Q: The target is a DUF722 domain-containing protein from Leuconostoc citreum: MSDRIDKLLTDYYSGVVEMEIAMRKADLKFPVTRDENIGGGKPVNKQSRSLDDILIREDEDTVLNELTAITRRYERLKTLISTFTPEYNQIASLRYNRRRGKHTWVHISLLLHLDEKTCRARLSELKKAISDKNNLF

The starting nanobody is: EVQLVESGGGLVQAGGSLRLFCAASGFTPKPNNVAWLRQAPGKRREWVALIQPDGDPNYADSVKDRFTISRDNAKNTVSLQMNSLKPEDTAIYFCARFLEFGNMLWGQGTQVTVSS

Structure prediction before any mutation:
């Protein structure tokens, strides 16, 4: 079983990707303020503040690149899944929205009113489609 | 209008334990995912644990088997039990509630310091 695809789907359905996107967005919203004693005198350590400003700007560029990459990967996966009938998404969601193995195939079969062989086949087809586009994920 | 307040942080020796709490004040919307995040000095925020409305948790690899997230929907509280603490766990810990996709409400954080 491919651990990479399992991790991709787990992160997608468990909310971890959404959380990482939200964290990167928040990192961009907390820039260094420049509200220091402009009218009240000279700072004791100008060099320290200048270095901090440089480090924060580099970090912001890196965060933006990472947010862009994570968001594009998420949207590509979402689009790929949407090319299948809704039962594919339902099966994968029940299999991966929690810790691996939380919903047994018997349980998924009963919840969706599909036999186990069909459930396994649908997930296998989805995973193969992901694998065939591995360079996009 | 809704505010999240973290508590339970402090100074603890390595190997010790702390329990963090997150309470929501004001309007109580429908249950949603709640997460604990942390930010160490000089580092970006990272996620620590996530709990779904039905109580099903997920953990970052770095804290798996040491931390336990739980929730009480009746009291609108979430907690994080932290065991076997290490100096690298030193950070400001934030409770965050999911809103709409890609957006979260979070509090001001609580400091956890683990000394060697």
């Amino acid at each position: 079983m491919s651990d990479r695809i399992d991790k991709l789907l787990t992160d997608y359905y468990s909310g971890v990707v959404e959380m990482e996107i939200a964290m990167r967005k928040a990192d961009l919203k907390f820039p260094v303020t420049r509200d220091e004693n402009i009218g009240g005198g000279k700072p004791v350590n100008k060099q320290s503040r200048s270095l901090d400003d440089i480090l924060i700007r580099e970090d912001e560029d890196t965060v933006l690149n990472e947010l862009t990459a994570i968001t594009r990967r998420y949207e590509r996966l979402k689009t790929l899944i949407s090319t299948f009938t809704p039962e594919y998404n339902q099966i994968a969601s029940l299999r991966y929205n929690r810790r691996r193995g939380k919903h047994t195939w018997v349980h998924i079969s009963l919840l969706l009113h599909l036999d186990e062989k069909t459930c396994r086949a649908r997930l296998s087809e989805l995973k193969k489609a992901i694998s065939d586009k591995n360079n996009l994920f | 209008e809704v505010q999240l307040v973290e508590s339970g942080g402090g100074l603890v020796q390595a190997g010790g334990s702390l329990r963090l709490f997150c309470a929501a004040s004001g309007f109580t919307p429908k249950p949603n995912n709640v997460a604990w995040l942390r930010q160490a000095p000089g580092k970006r925020r990272e996620w620590v644990a996530l709990i779904q409305p039905d109580g099903d948790p997920n953990y970052a690899d770095s804290v798996k088997d040491r931390f336990t997230i739980s929730r009480d929907n009746a009291k609108n509280t979430v907690s994080l039990q932290m065991n076997s603490l290490k100096p690298e766990d030193t950070a400001i810990y934030f409770c965050a509630r999911f809103l709409e996709f890609g957006n979260m409400l979070w509090g001001q954080g609580t400091q956890v310091t683990v000394s060697s």

A: Every structure and outcome discussed here comes from prediction rather than measurement.

Q: Numbering sequentially along each chain, the binder's Asp54 sits in CDR2 and grazes target Arg98. Does Asp54Asn improve predicted binding?

A: No, predicted binding declines, so Asp54 stays. The pose shifts, leaving asparagine in faint contact with target Asn97 and Arg99. A negative charge may be useful beside this arginine-bearing loop.

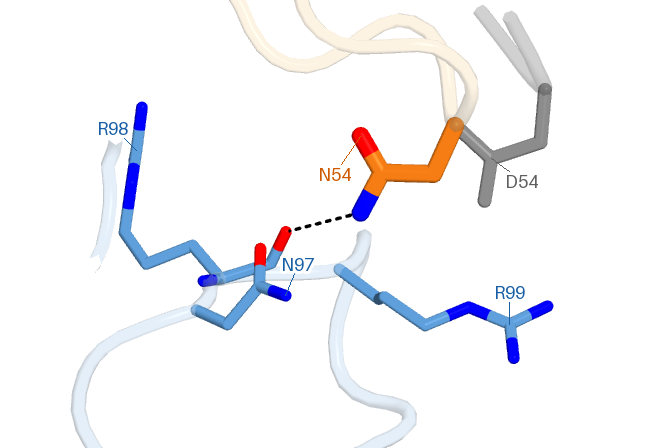
Asp54Asn is shown with the old side chain gray, the new one orange, and target Asn97, Arg98 and Arg99 blue. Only one of the repeated predictions is pictured each time, with dashes for its possible hydrogen bonds; some don't hold up in repeat predictions, and the text doesn't count them.

Q: Leu50 in CDR2 rests against target Gly15 and Met19. Is Leu50Ala predicted to be stronger, weaker or unchanged?

A: Weaker in the prediction, and it is dropped. No reliable pose emerges, but alanine is plausibly too short to fill leucine's space.

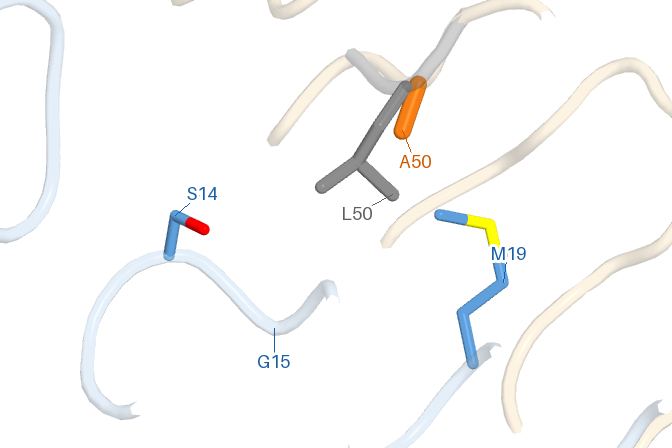
Leu50Ala is overlaid on the earlier pose beside target Ser14, Gly15 and Met19.

Q: What is the verdict on Leu50Thr, at that same contact?

A: Unfavourable; computed binding goes down, so leucine remains. The binder's placement is uncertain. Threonine, shorter and more polar, may be a poor partner for target Met19.

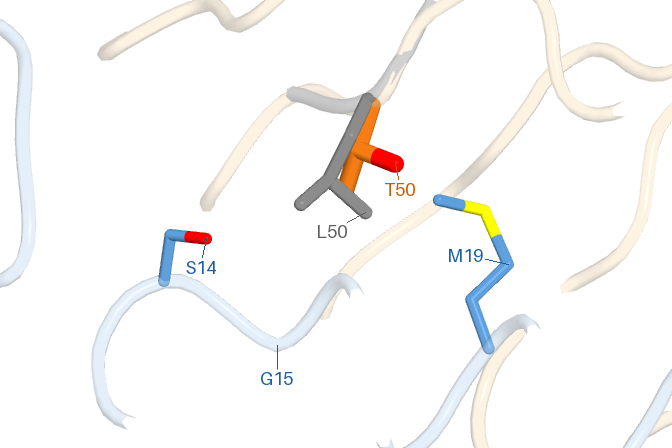
Leu50Thr is overlaid on the earlier pose beside target Ser14, Gly15 and Met19.

Q: Phe98 in CDR3 lies against target Glu18 and Met19. Would one expect Phe98Tyr to bind less well than the working design?

A: No, comparable binding is expected, and Phe98 is kept. Tyrosine still meets target Glu18 but loses Met19, so its hydroxyl apparently brings no net benefit.

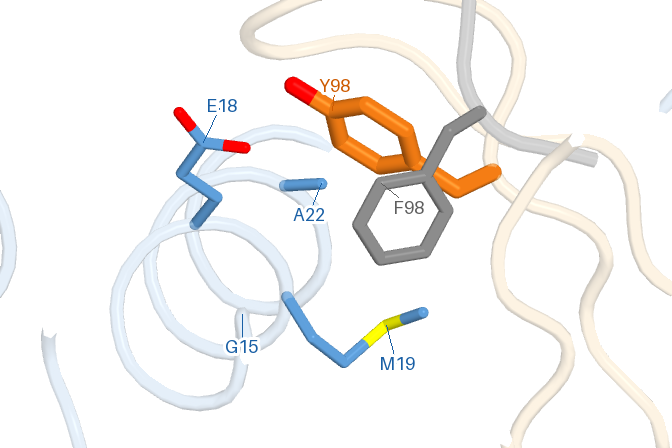
Phe98Tyr appears with target Gly15, Glu18, Met19 and Ala22.

Q: Asn33 in CDR1 just brushes target Ser14. Does Asn33Gly improve on the working design?

A: No, predicted binding is on a par, so Asn33 stays. Glycine makes no lasting contact, while binder Leu50 gains target Val16 and binder Gln52 gains target Ser14. The asparagine side chain probably contributes little.

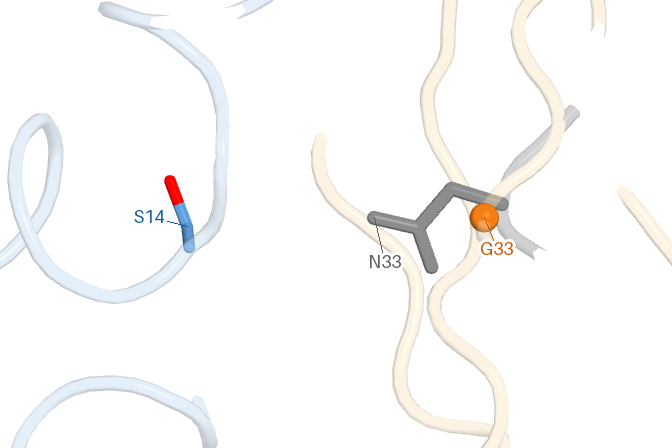
Asn33Gly appears with target Ser14.

Q: Where does Leu50Gln fall, replacing the leucine against target Gly15 and Met19: stronger, weaker or unchanged?

A: It is predicted to be much weaker and is discarded. There is no dependable pose to inspect, but burying a polar amide against methionine could be costly without hydrogen-bond partners.

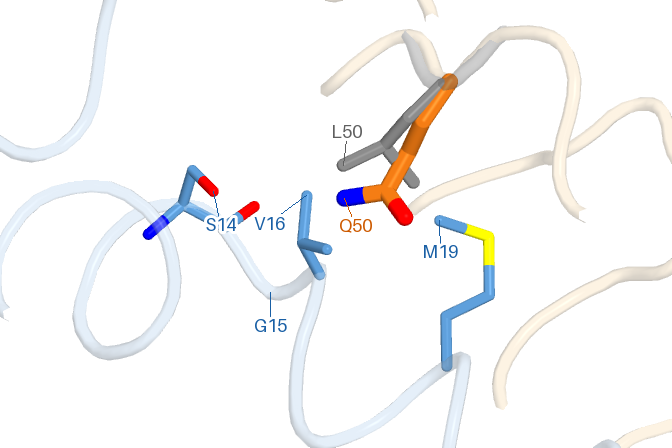
Leu50Gln is overlaid on the earlier pose beside target Ser14, Gly15, Val16 and Met19.

Q: Phe101 in CDR3 contacts target Glu18, Ile21 and Tyr74. How would you judge Phe101Asn?

A: Neutral; modelled binding is flat, and the working design stands. The pose shifts, and asparagine finds no consistent partner. Binder Leu50 gains target Val16, binder Trp47 loses target Met23, and binder Asn58 loses its hydrogen bond to target Ser14. The ring's contacts seem dispensable in this altered pose.

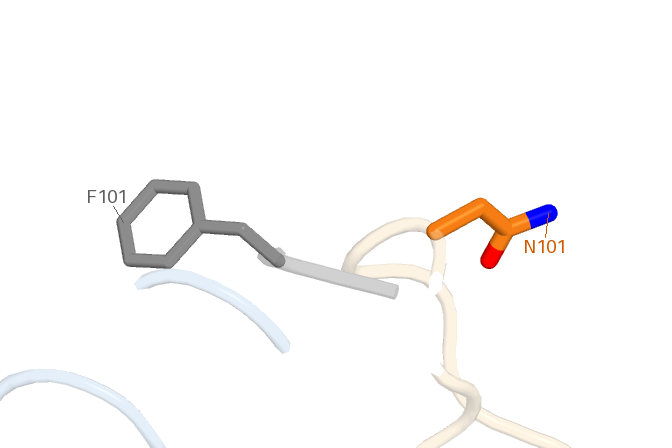
Phe101Asn is shown with the old binder overlaid on the new pose and no target residue near enough to draw.

Q: Met104 in CDR3 sits against target Met19 and Ala22. Should we anticipate weaker binding from Met104Phe?

A: Yes, weaker binding is predicted, so Met104 stays. The ring touches target Ala22, Met23 and Ala26 but leaves Met19, which binder Ala35 now contacts. Flexible methionine may fit this helical surface better than a rigid ring.

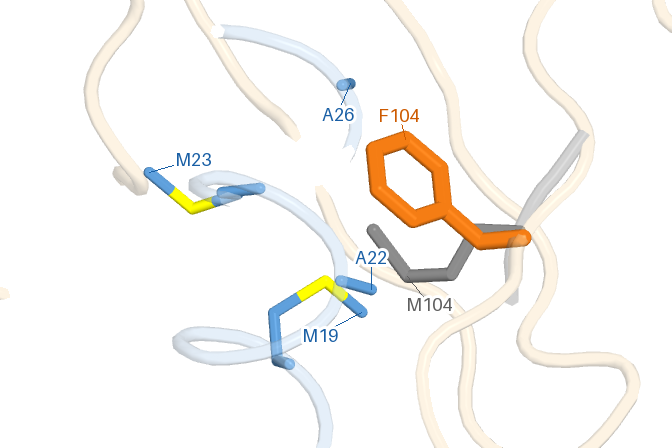
Met104Phe appears with target Met19, Ala22, Met23 and Ala26.

Q: Does Phe101Met, replacing the ring against target Glu18, Ile21 and Tyr74, improve predicted binding?

A: No, predicted binding declines, and Phe101 remains. Methionine only skims target Lys25. Asparagine gave up the same packing without penalty, so these contacts do not explain the decline.

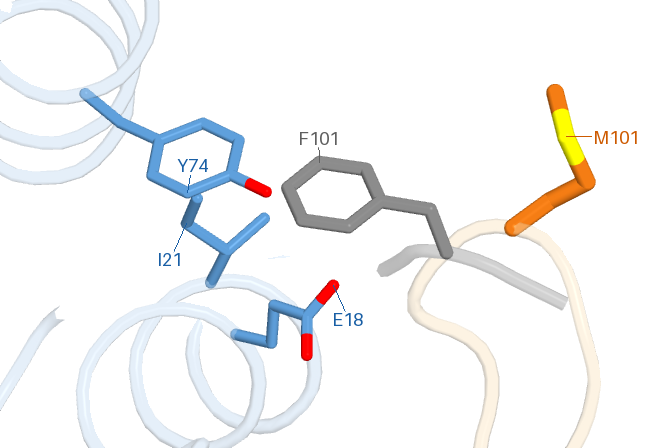
Phe101Met appears with target Glu18, Ile21 and Tyr74.

Q: Asp56 in CDR2 lies against target Arg98 and Lys102, forming salt bridges with both. Would you class Asp56Gly as stronger, weaker or unchanged in the prediction?

A: It is a stronger predicted binder and becomes the working design. Glycine scarcely reaches target Arg98, and binder Asn58 loses its hydrogen bond to target Ser14. These losses do not explain the gain, though glycine might let the loop adopt a less strained shape.

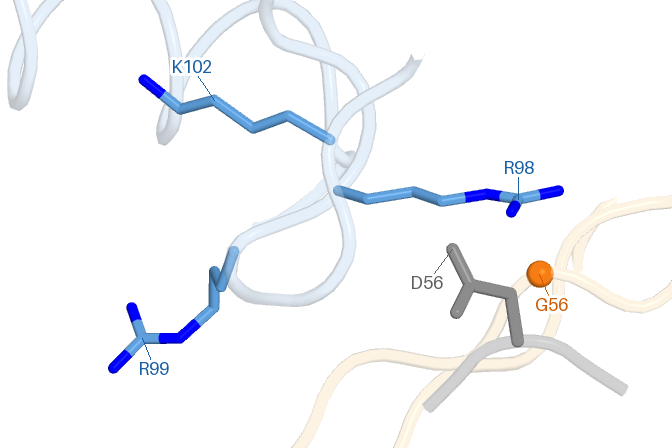
Asp56Gly appears with target Arg98, Arg99 and Lys102.

Q: Asn58 in CDR2 now hydrogen-bonds to the backbone of target Asn97 and Arg99, while binder Phe98 meets target Gly15, Glu18 and Met19. What is the verdict on Asn58Thr together with Phe98Ile?

A: Favourable; computed binding goes up, and both mutations are carried forward. In a shifted pose, Thr58 rests on target Val16 and Ile98 on target Met19. Binder Trp47 gains a hydrogen bond to target Glu20, and binder Leu50 reaches target Val16. Binder Gln52 trades a hydrogen bond to the target's Asn97 backbone for one to its Tyr13 backbone. The branched side chains may suit this hydrophobic patch, but neither mutation can be credited alone.

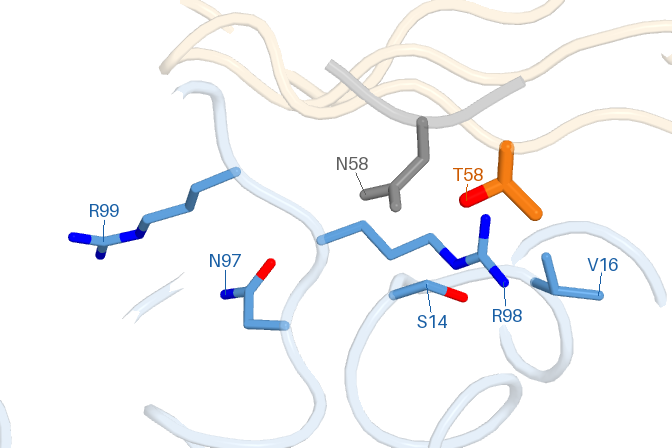
Asn58Thr appears with target Ser14, Val16, Asn97, Arg98 and Arg99.

Q: Binder Leu50 now covers target Gly15, Val16 and Met19. Would you expect Leu50Val to bind less well?

A: Yes, far weaker binding is expected, so leucine is retained. Valine keeps only target Met19, and binder Ala35 loses its contact with that residue. Since valine is also hydrophobic, leucine's reach and shape probably matter as well as its nonpolar character.

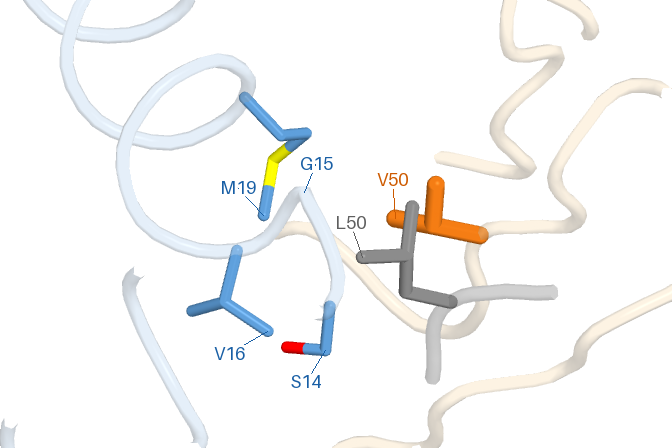
Leu50Val appears with target Ser14, Gly15, Val16 and Met19.

Q: Gly102 in CDR3 now lightly contacts target Ile21, Ala22 and Lys25. Is Gly102Met an improvement?

A: Yes, predicted binding improves, and Met102 joins the working design. Its backbone hydrogen-bonds to target Lys25. Binder Arg44 and Trp47 gain packing against target Val63 and Glu20 respectively, while binder Ala35 loses target Met19. Replacing glycine may steady the loop, since no clear role emerges for the side chain itself.

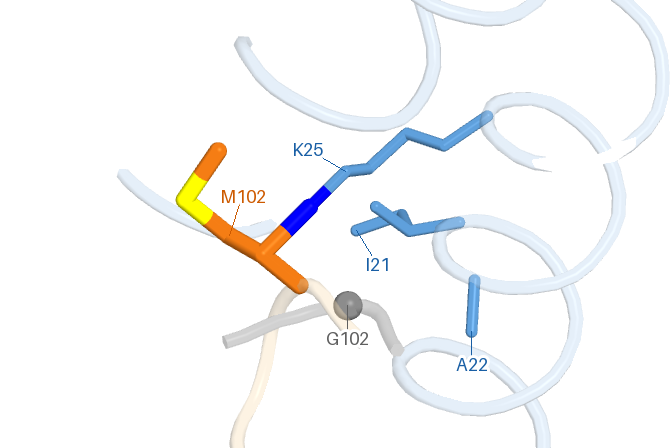
Gly102Met appears with target Ile21, Ala22 and Lys25.

Q: Binder Phe101 now only grazes target Lys25. Is Phe101Asp predicted to be stronger, weaker or unchanged?

A: No change is predicted, so it is not adopted. The aspartate's backbone hydrogen-bonds to target Lys25. Binder Ala35 and Met104 pick up target Met19 and Ala26 respectively, and binder Arg45 forms a salt bridge with target Asp27. The packing just gained by binder Arg44 and Trp47 disappears, so the changes may cancel.

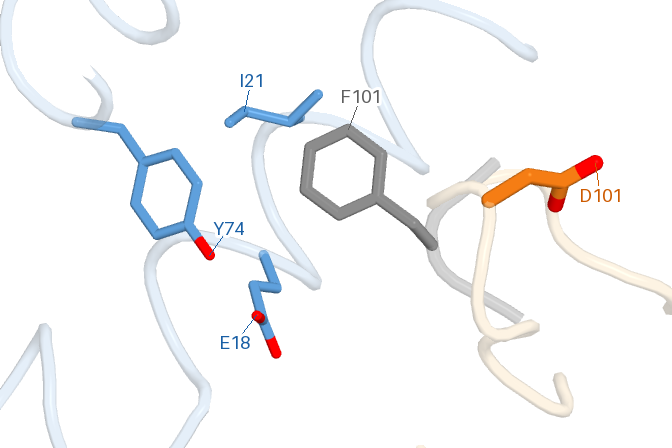
Phe101Asp appears with target Glu18, Ile21 and Tyr74.

Q: How would you rate Phe101Leu, starting from that same faint contact with target Lys25?

A: Neutral; modelled binding is flat, and Phe101 stays. Leucine makes the same backbone hydrogen bond, and binder Arg45 again pairs with target Asp27. Side-chain identity here seems to matter little in this pose.

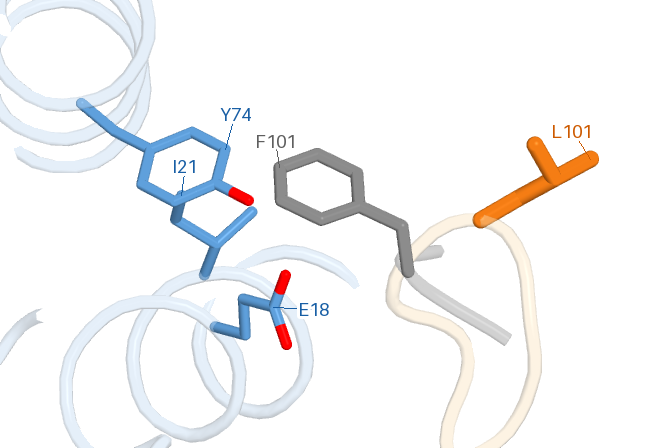
Phe101Leu appears with target Glu18, Ile21 and Tyr74.

Q: Which design is best overall?

A: The one carrying Asp56Gly, Asn58Thr, Phe98Ile and Gly102Met. It is predicted to bind far better than the start, with moderate confidence in its modelled interface.

Its sequence is: EVQLVESGGGLVQAGGSLRLFCAASGFTPKPNNVAWLRQAPGKRREWVALIQPDGGPTYADSVKDRFTISRDNAKNTVSLQMNSLKPEDTAIYFCARILEFMNMLWGQGTQVTVSS

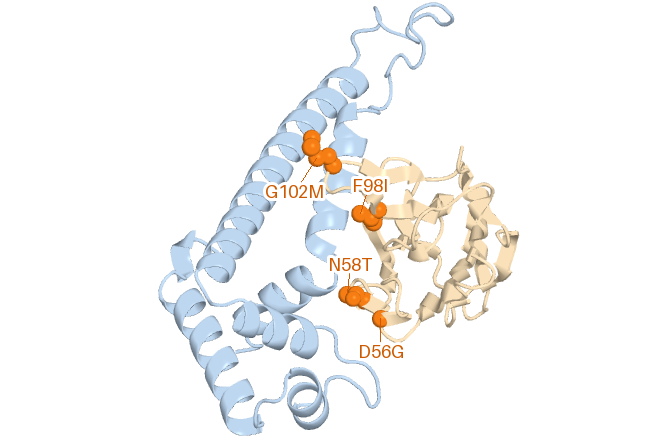
The final complex shows the target in pale blue, the binder in pale orange, and side chains differing from the start as orange spheres.

Q: What does this target want from a binder?

A: The predictions favour hydrophobic cover over the target's helical face at Val16, Met19, Ala22, Met23 and Ala26. The binder supplies it through aliphatic Leu37 and Leu50, aromatic Trp47 and Trp106, flexible Met104, and the branched pair Thr58 and Ile98, although the framework residues among these are untested by mutation.

Polar contacts surround that patch. Binder Gln52 hydrogen-bonds to target Tyr13, Ser14, Asn97 and Arg99, while binder Asp54 and Arg44 form salt bridges with target Arg99 and Glu66 respectively.

In the binder's loops, the predictions favour glycine at 56, despite the lost salt bridges, and methionine over glycine at 102. Position 101 tolerates several side chains, though methionine fares worse in the starting design. Above all, the predictions favour keeping leucine at 50 and avoiding shorter or polar replacements there, along with avoiding phenylalanine at 104 and neutral asparagine at 54.